# Nanobody substitutions against the ACB domain-containing protein of Florenciella sp. virus SA2

Target, the ACB domain-containing protein: MNKSNLENKFDMSCMLIKTLVRPPSDKDLLYLYGMYKQATIGNCNDVEPSKFNMKQHAKWEAWSMKKDIHKSVAMAFYIAKVDEIFVALNKR

Starting nanobody (VHH), numbered sequentially: EVQLVESGGGLVQAGGSLRLSCVASGITSRLNTTAWYRQPPGNERDWVATIIYRYIIDADSVKGRFTVSRDNAKNTLYLQMNSLEPEDTATYYCWDFNKKIWGQGTLVTVSS

Backbone model:
């Protein structure tokens, strides 16, 4: 997949996840958040928040755990997770 | 015991081709999220190419010259390397994102 096709699919996947009537699980949302930040910004440089700020800490951790994944690879992981979520929703 | 074993490295003249294999032993799961990296002499490991389910992504430095493929029946990841250049000289490693394991590597030397 060339770079422009990957980026287009990534953008489409970002839009598609926003169309869900029922949100994905918290685990899937954190995974998508981490890959999104790694794909768009790169490595996390934010200071670790207090563990008492549980939501903020979970988001920081999800992004930090993606350290050193190349931006293109993070895009592909994001796309693949969105595919997985939509496949699961279509099973009855 | 889970292992990744690379093979197919060797000495090749510039402009030549090689096909590397990465065989997963002791694994019953598919190689769904795997990558090739390379370590040039005296340098850090660089990303080469990744396969994530049906998606294949290449580093710009190898685009158009290297092709990643997978044979899940054989638990094998392949790297077809064409139009080799001296800058491609490196030890090539496979990496599994799920198991978080490296292979032991196979040396590719490209002579001028």
């Amino acid at each position: 997949m060339n770079k422009s096709n990957l980026e287009n699919k990534f953008d489409m996947s970002c839009m598609l996840i926003k169309t869900l009537v029922r949100p994905p699980s918290d685990k899937d949302l954190l995974y998508l958040y981490g890959m999104y930040k790694q794909a768009t910004i790169g490595n996390c440089n934010d200071v670790e928040p207090s563990k008492f700020n549980m939501k903020q800490h979970a988001k920081w951790e999800a992004w930090s755990m993606k350290k050193d994944i190349h931006k293109s690879v993070a895009m592909a992981f994001y796309i693949a997770k969105v595919d997985e979520i939509f496949v699961a929703l279509n099973k009855r | 015991e889970v292992q990744l074993v690379e093979s197919g490295g060797g000495l090749v003249q510039a402009g030549g081709s090689l096909r590397l294999s990465c065989v997963a032993s002791g694994i019953t799961s598919r190689l769904n999220t795997t990558a090739w990296y390379r370590q040039p002499p005296g340098n850090e490991r660089d990303w080469v190419a990744t396969i994530i389910y049906r998606y294949i992504i290449d580093a710009d430095s190898v685009k158009g010259r290297f092709t990643v493929s997978r044979d899940n029946a054989k638990n094998t990841l392949y790297l077809q390397m064409n139009s080799l250049e001296p800058e491609d000289t490196a030890t090539y490693y496979c990496w599994d994102f799920n198991k978080k394991i490296w292979g032991q590597g196979t040396l590719v030397t490209v002579s001028s």

All structures and binding effects described here were computed, not measured at the bench.

## Candidate 1: Y53F, Y55F and F97L

Together, Y53F, Y55F and F97L seemed to diminish predicted affinity greatly. In the parent, CDR2 Tyr53 grazed target Ala80, and CDR3 Phe97 rested against target Phe77. CDR2 Tyr55 lay against target Met1, Ile79, Ala80 and Asp83, hydrogen-bonding to the last. The candidate, lacking both hydroxyls and the ring at 97, had no reliable pose, and the cause could not be narrowed to one substitution.

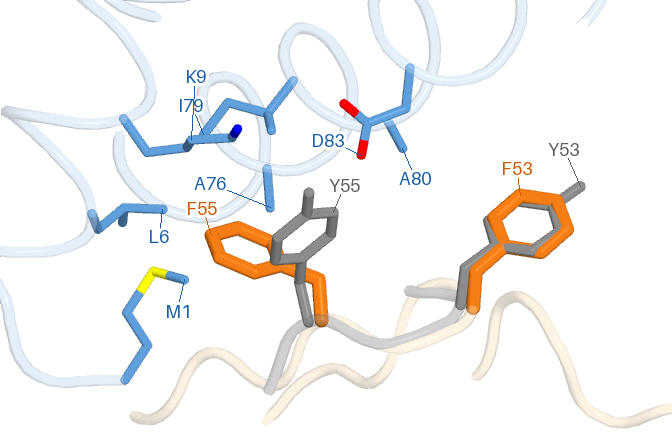
Y55F and Y53F overlaid on the parent's pose near target Ile79, Ala80 and Asp83, with old side chains gray, new ones orange and target residues blue. Throughout, dashed lines are the polar contacts of just the one model drawn; the text counts only contacts that most of the models share.

## Candidate 2: T50N and Y55N

Binding-wise, the T50N/Y55N variant was predicted to be severely impaired. CDR2 Thr50 had touched target Val73, while Tyr55 had covered the patch around target Ile79 and Ala80. No convincing complex emerged. Asparagine can hydrogen-bond but offers little nonpolar surface, which may have suited neither site.

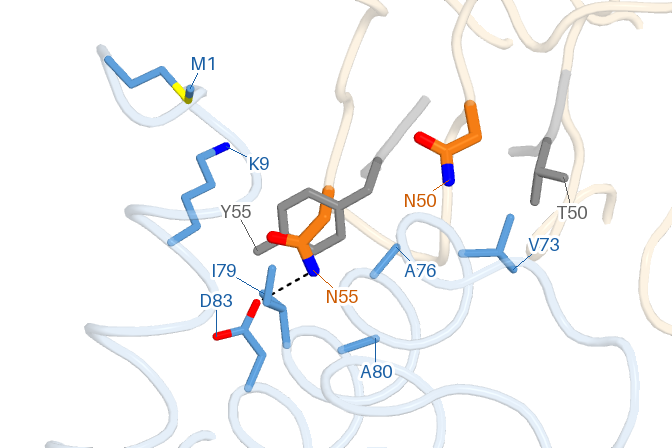
Y55N and T50N near target Val73, Ile79, Ala80 and Asp83.

## Candidate 3: F97T

F97T, when placed in the parent, shifted predicted binding very unfavorably. Binder Phe97 had packed against target Phe77, and with threonine there the nanobody could not be placed with confidence. This lone substitution suggested that the interface relied on a large, probably aromatic, side chain at 97.

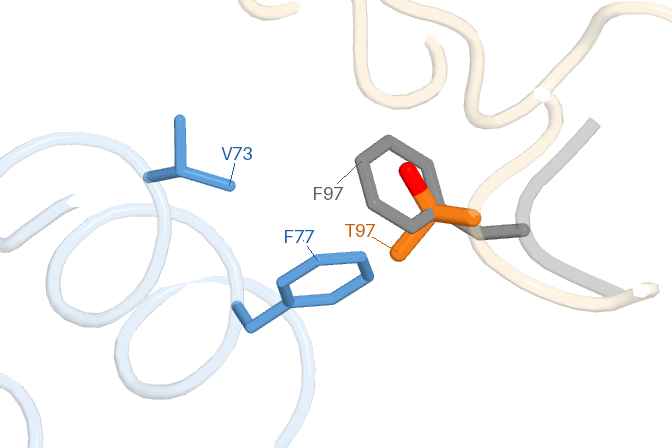
F97T beside target Val73 and Phe77.

## Candidate 4: T33Y and Y55R

After T33Y and Y55R, the binder was expected to hold the target far more loosely than the parent did. CDR1 Thr33 had met target Phe77, and Tyr55 had bonded to target Asp83. Although arginine might have paired with that aspartate, no dependable pose was found. Crowding at 33 or loss of the ring at 55 could have been responsible.

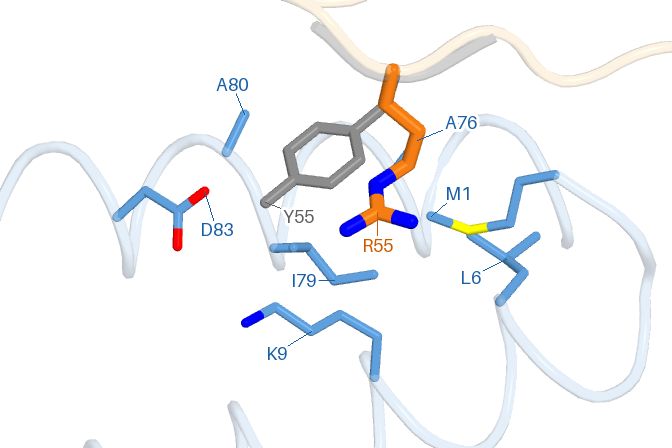
Y55R overlaid on the parent's pose near target Lys9, Ile79, Ala80 and Asp83.

## Candidate 5: K99R

K99R seemed to diminish predicted affinity. Neither lysine nor arginine at this CDR3 position made lasting contact with the target, and the positive charge was retained. Binder Tyr55 lost its packing against target Met1, but the contacts offered no clear explanation.

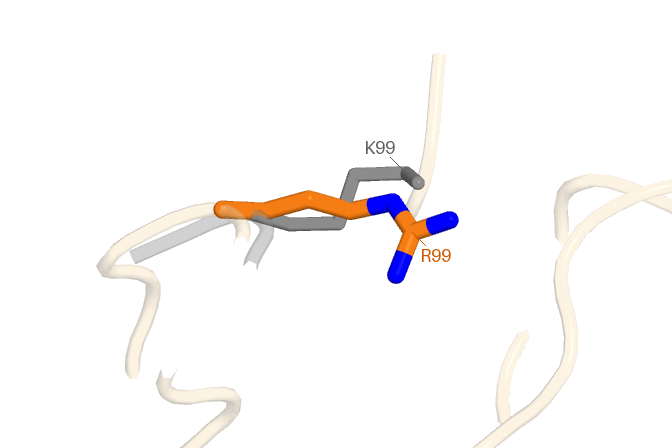
K99R, with no target residue near enough to be drawn.

## Candidate 6: I52V and I56P

In predicted binding, the I52V/I56P variant was improved. Both positions lay in CDR2. Val52 kept isoleucine's packing against target Ala76 and Phe77, and Pro56 kept the backbone hydrogen bond to target Met1. Binder Tyr55 stopped packing against Asp83 but still bonded to it. A smaller side chain or a stiffer loop may have helped, though the contacts did not show how. This candidate became the parent.

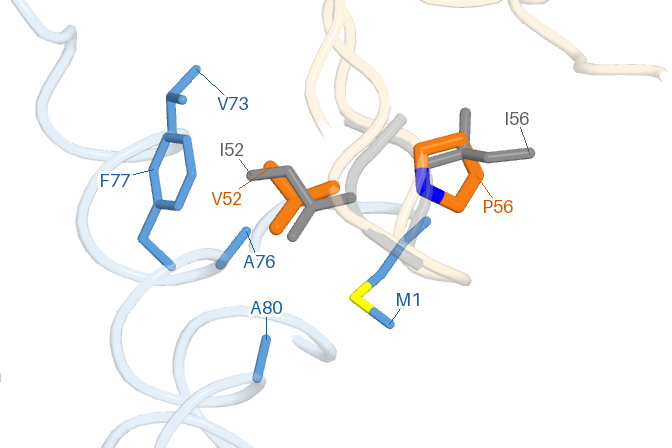
I52V and I56P near target Met1, Ala76 and Phe77.

## Candidate 7: R30S, T33Q and T34V

Introducing R30S, T33Q and T34V into CDR1 of the parent shifted computed binding very unfavorably. Positions 30 and 34 had no persistent target contact before or after, while Gln33 only brushed target Phe77, where threonine had packed. Binder Trp47 gained contact with target Ser72, and binder Trp95 with target Asp68, but a salt bridge between binder Asp60 and target Lys3 disappeared. These scattered changes suggested that the nanobody had shifted on the target.

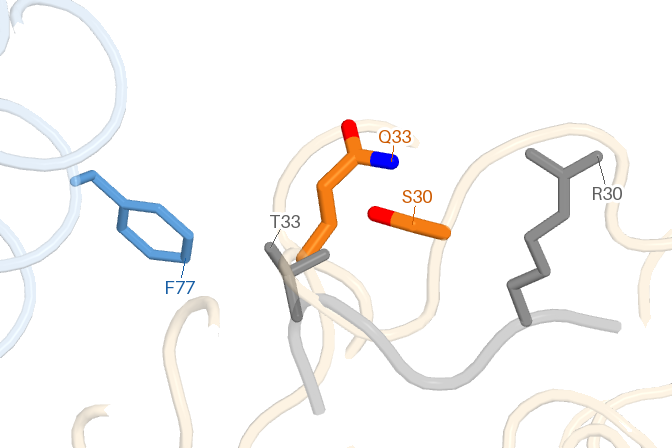
T33Q and R30S, with target Phe77.

## Candidate 8: T33Q

With T33Q alone, the binder was predicted to hold on more loosely than the parent did. Glutamine packed against target Phe77 as threonine had, and binder Tyr55 and Phe97 gained packing against target Asp83 and Val73, respectively. These added contacts left the decline unexplained. It was milder than in candidate 7, so R30S, T34V or both had apparently added to that loss.

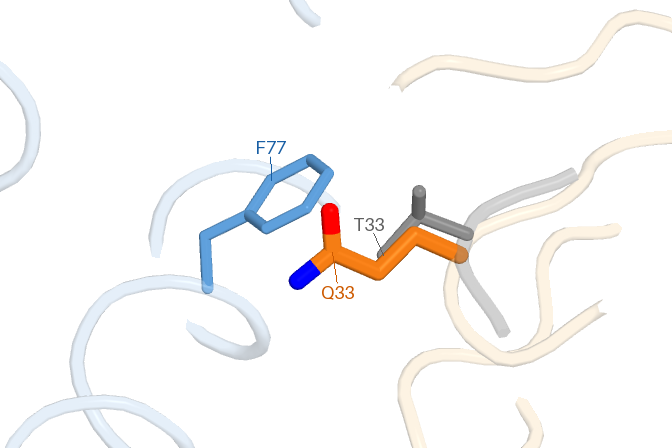
T33Q beside target Phe77.

## Candidate 9: I57Y and F97L

I57Y with F97L seemed to diminish modelled affinity sharply. CDR2 Ile57 had nestled against target Leu6 and Ala76, and binder Phe97 against target Phe77. The candidate found no trustworthy pose. Tyrosine may have been too bulky for its site, leucine a poor replacement for the ring, or both.

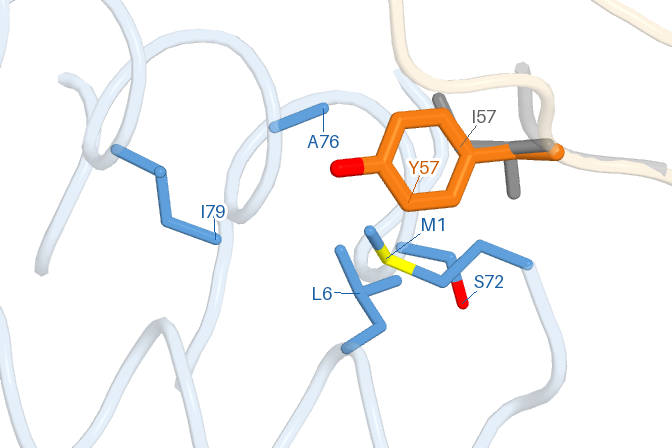
I57Y overlaid on the parent's pose near target Leu6, Ser72 and Ala76.

## Candidate 10: P56N

As for predicted binding, the P56N variant was essentially unchanged. Asn56 did not keep proline's backbone hydrogen bond to target Met1 and made no other stable contact. The salt bridge from binder Asp60 to target Lys3 also went, while binder Phe97 gained contact with target Val73. These links to the target's N-terminus therefore looked dispensable. The parent kept Pro56.

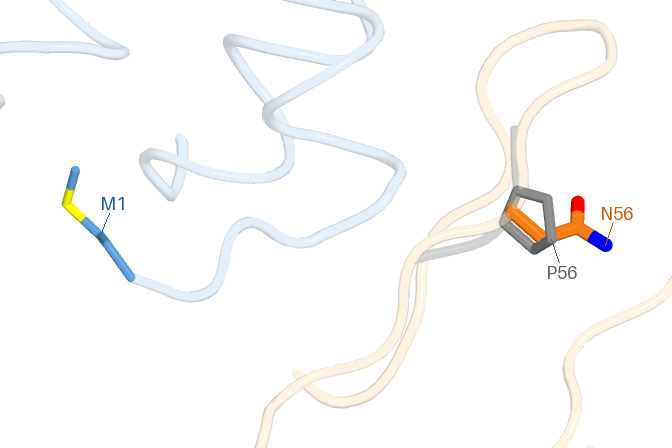
P56N beside target Met1.

## Candidate 11: I57F

Placed in the parent, I57F shifted predicted binding strongly for the worse. Binder Ile57 had fitted against target Leu6 and Ala76, whereas phenylalanine gave no credible complex. Since both side chains are hydrophobic, size or shape was the likelier problem, consistent with the tyrosine in candidate 9.

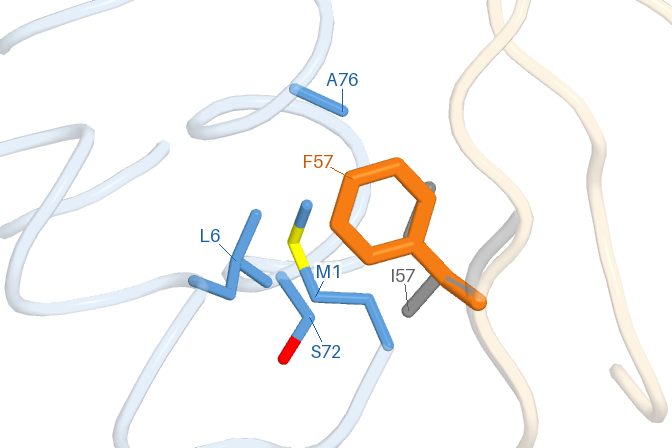
I57F overlaid on the parent's pose near target Leu6, Ser72 and Ala76.

## Candidate 12: V52E, Y55F and P56I

After V52E, Y55F and P56I, the binder's modelled hold was much looser than the parent's, and its placement was uncertain. Glu52 brought a charge to where valine had met nonpolar target Ala76 and Phe77. Phe55 lacked the hydroxyl suited to target Asp83, and Ile56 undid the proline that had bonded to target Met1. Any of these could have contributed.

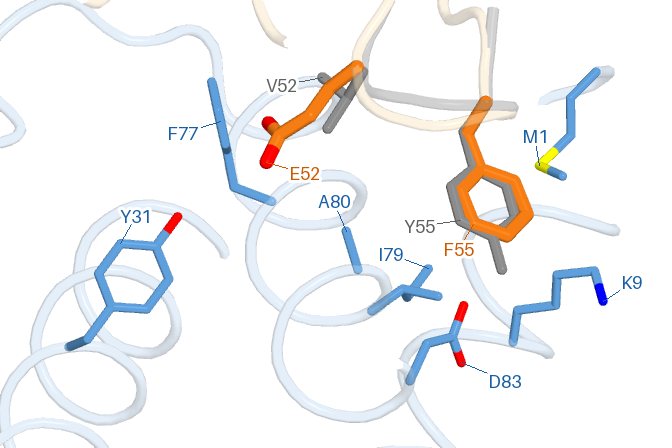
Y55F and V52E overlaid on the parent's pose near target Phe77, Ala80 and Asp83.

## Candidate 13: V52Y, Y55F and P56V

V52Y, Y55F and P56V seemed to cut predicted affinity steeply. The parent's CDR2 contacts, including those with target Met1, Ala76, Phe77 and Asp83, gave way to an unresolved pose. Tyrosine may have overfilled the space at 52. However, this candidate shared the loss of Pro56 and the Tyr55 hydroxyl with the previous one, so bulk alone could not be blamed.

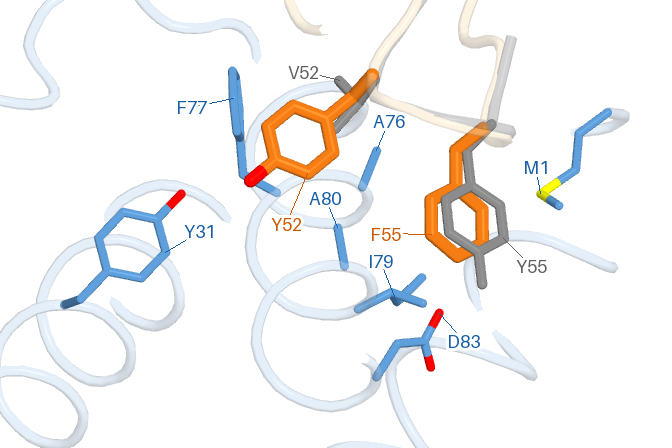
V52Y and Y55F overlaid on the parent's pose near target Ala76, Phe77 and Asp83.

## Candidate 14: R30S, T33Q and F97Y

Binding-wise, the R30S/T33Q/F97Y variant was computed to be improved. Ser30, like arginine, had no sustained target contact, and Gln33 maintained the packing against target Phe77. Tyr97 kept a ring against Phe77 and also reached target Val73. Because T33Q alone had been unfavorable, Tyr97 was a plausible contributor, but it was never tested separately. All three substitutions passed into the new parent.

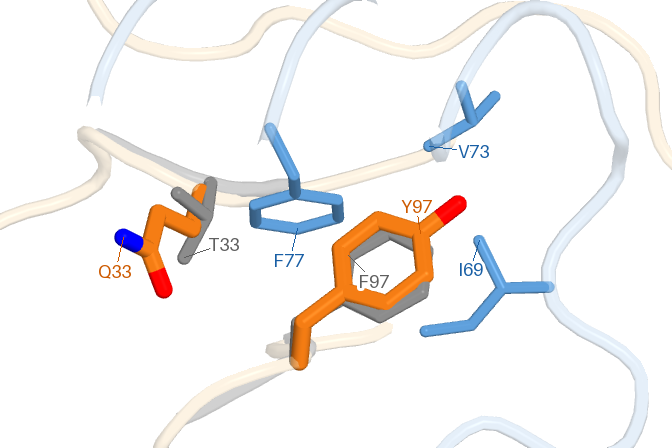
F97Y and T33Q near target Ile69, Val73 and Phe77.

## Candidate 15: Y53V, P56W and Y97L

Y53V, P56W and Y97L, when added to the parent, moved predicted binding far in the unfavorable direction. Binder Tyr53 had leaned on target Ala80, Pro56 had bonded to target Met1, and Tyr97 had spanned target Val73 and Phe77. No reliable arrangement replaced these contacts. The result again fitted a need for a ring at 97, although the CDR2 substitutions confounded that reading.

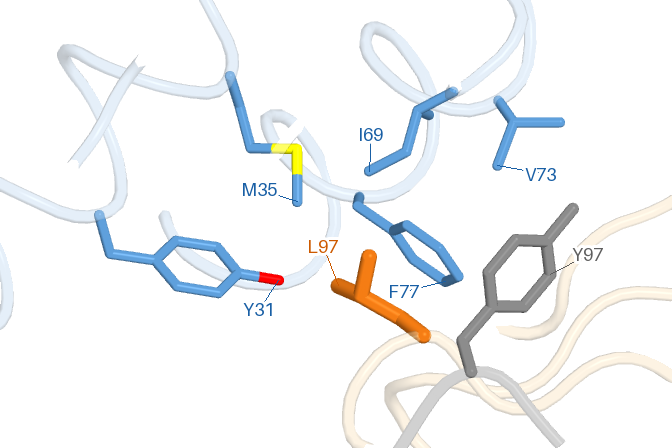
Y97L near target Val73 and Phe77.

## Candidate 16: Q33R, Y55I and Y97N

After Q33R, Y55I and Y97N, the binder was predicted to grip far more loosely than the parent did. Binder Gln33 and Tyr97 had both met target Phe77, while Tyr55 had combined nonpolar packing with its bond to target Asp83. The candidate had no well-defined pose, perhaps because both rings were gone and a charge had been introduced beside Phe77.

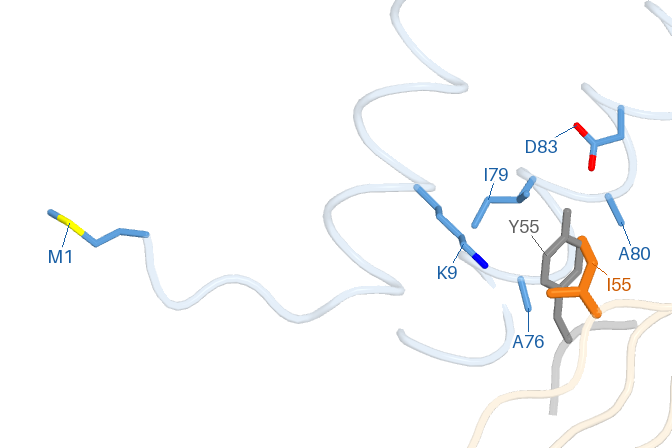
Y55I near target Ile79, Ala80 and Asp83.

## Candidate 17: I57L

I57L seemed to lower predicted affinity. In this parent, binder Ile57 packed against target Ala76, whereas leucine touched target Leu6 and Val73 instead. The two residues are isomers, so the result pointed to shape. Branching close to the backbone, as in isoleucine, may have suited the site better.

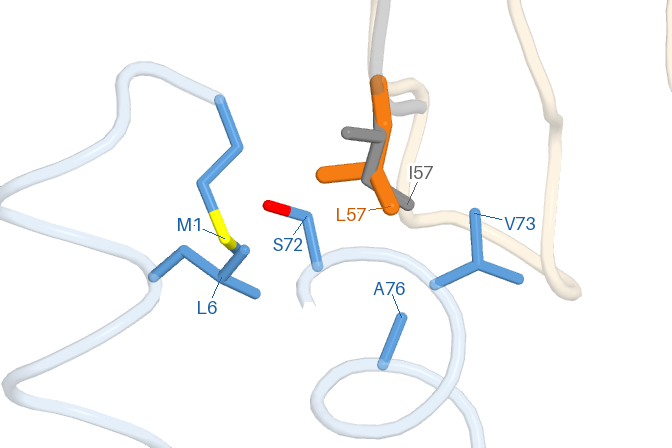
I57L among target Leu6, Val73 and Ala76.

## Candidate 18: I57T

In terms of modelled binding, the I57T variant was improved. Binder Thr57 exchanged isoleucine's contact with target Ala76 for packing against Ser72 and Val73, and it hydrogen-bonded to Ser72. Binder Tyr55 and Pro56 both lost contact with target Met1. Threonine keeps isoleucine's branching in a smaller side chain with a hydroxyl, which probably suited the polar serine. The substitution was kept.

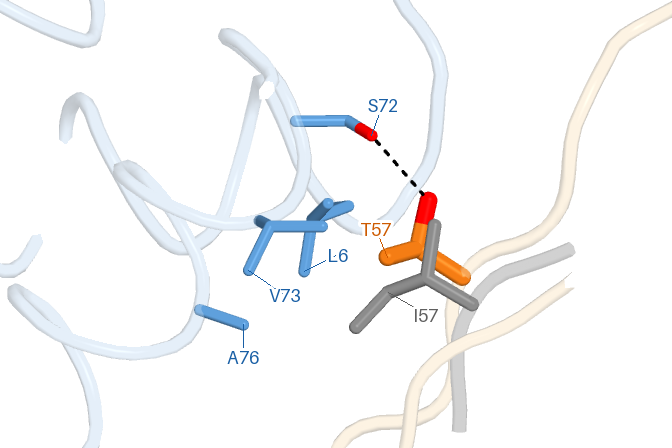
I57T among target Ser72, Val73 and Ala76.

## The resulting design

Candidate 18 was the best overall, carrying R30S, T33Q, I52V, I56P, I57T and F97Y. It was predicted to bind far better than the starting nanobody, and its interface was modelled with confidence.

Final sequence: EVQLVESGGGLVQAGGSLRLSCVASGITSSLNQTAWYRQPPGNERDWVATIVYRYPTDADSVKGRFTVSRDNAKNTLYLQMNSLEPEDTATYYCWDYNKKIWGQGTLVTVSS

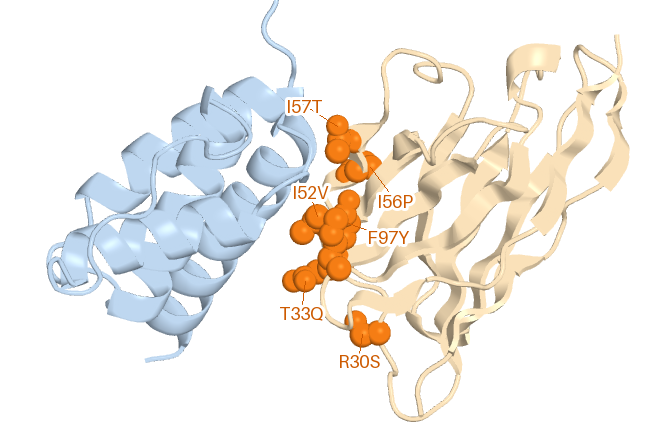
The whole final complex, with the target pale blue, the binder pale orange and side chains that differ from the start as orange spheres.

## What the target wants from a binder

The predictions favored covering the largely nonpolar helical face formed by target Val73, Ala76, Phe77, Ile79 and Ala80, with polar partners for Ser72 and Asp83 at either end. Contacts with target Met1 appeared expendable.

The clearest preferences, supported by single substitutions, were at binder positions 57 and 97. Position 57 favored small, branched threonine bonding to target Ser72, and disfavored leucine and especially aromatic rings. Position 97 favored an aromatic ring against target Phe77. Every candidate with leucine, threonine or asparagine there fared much worse, though only threonine was tested alone.

Binder Tyr55 supplied both a ring for target Lys9, Ile79 and Ala80 and a hydrogen bond to Asp83. All its replacements accompanied large predicted losses, always alongside other substitutions. With the same caveat, position 52 favored a compact aliphatic residue over glutamate or tyrosine. Gln33 against target Phe77 was favorable only in combination with Ser30 and Tyr97.

Binder Arg54, salt-bridged to target Asp83, and framework Trp47, against target His70 and Val73, were never varied, while Thr50 beside Val73 was never varied alone. Overall, the predictions favored keeping these contacts and the rings at 55 and 97, while avoiding extra bulk at 52 and 57 and charges against the nonpolar center.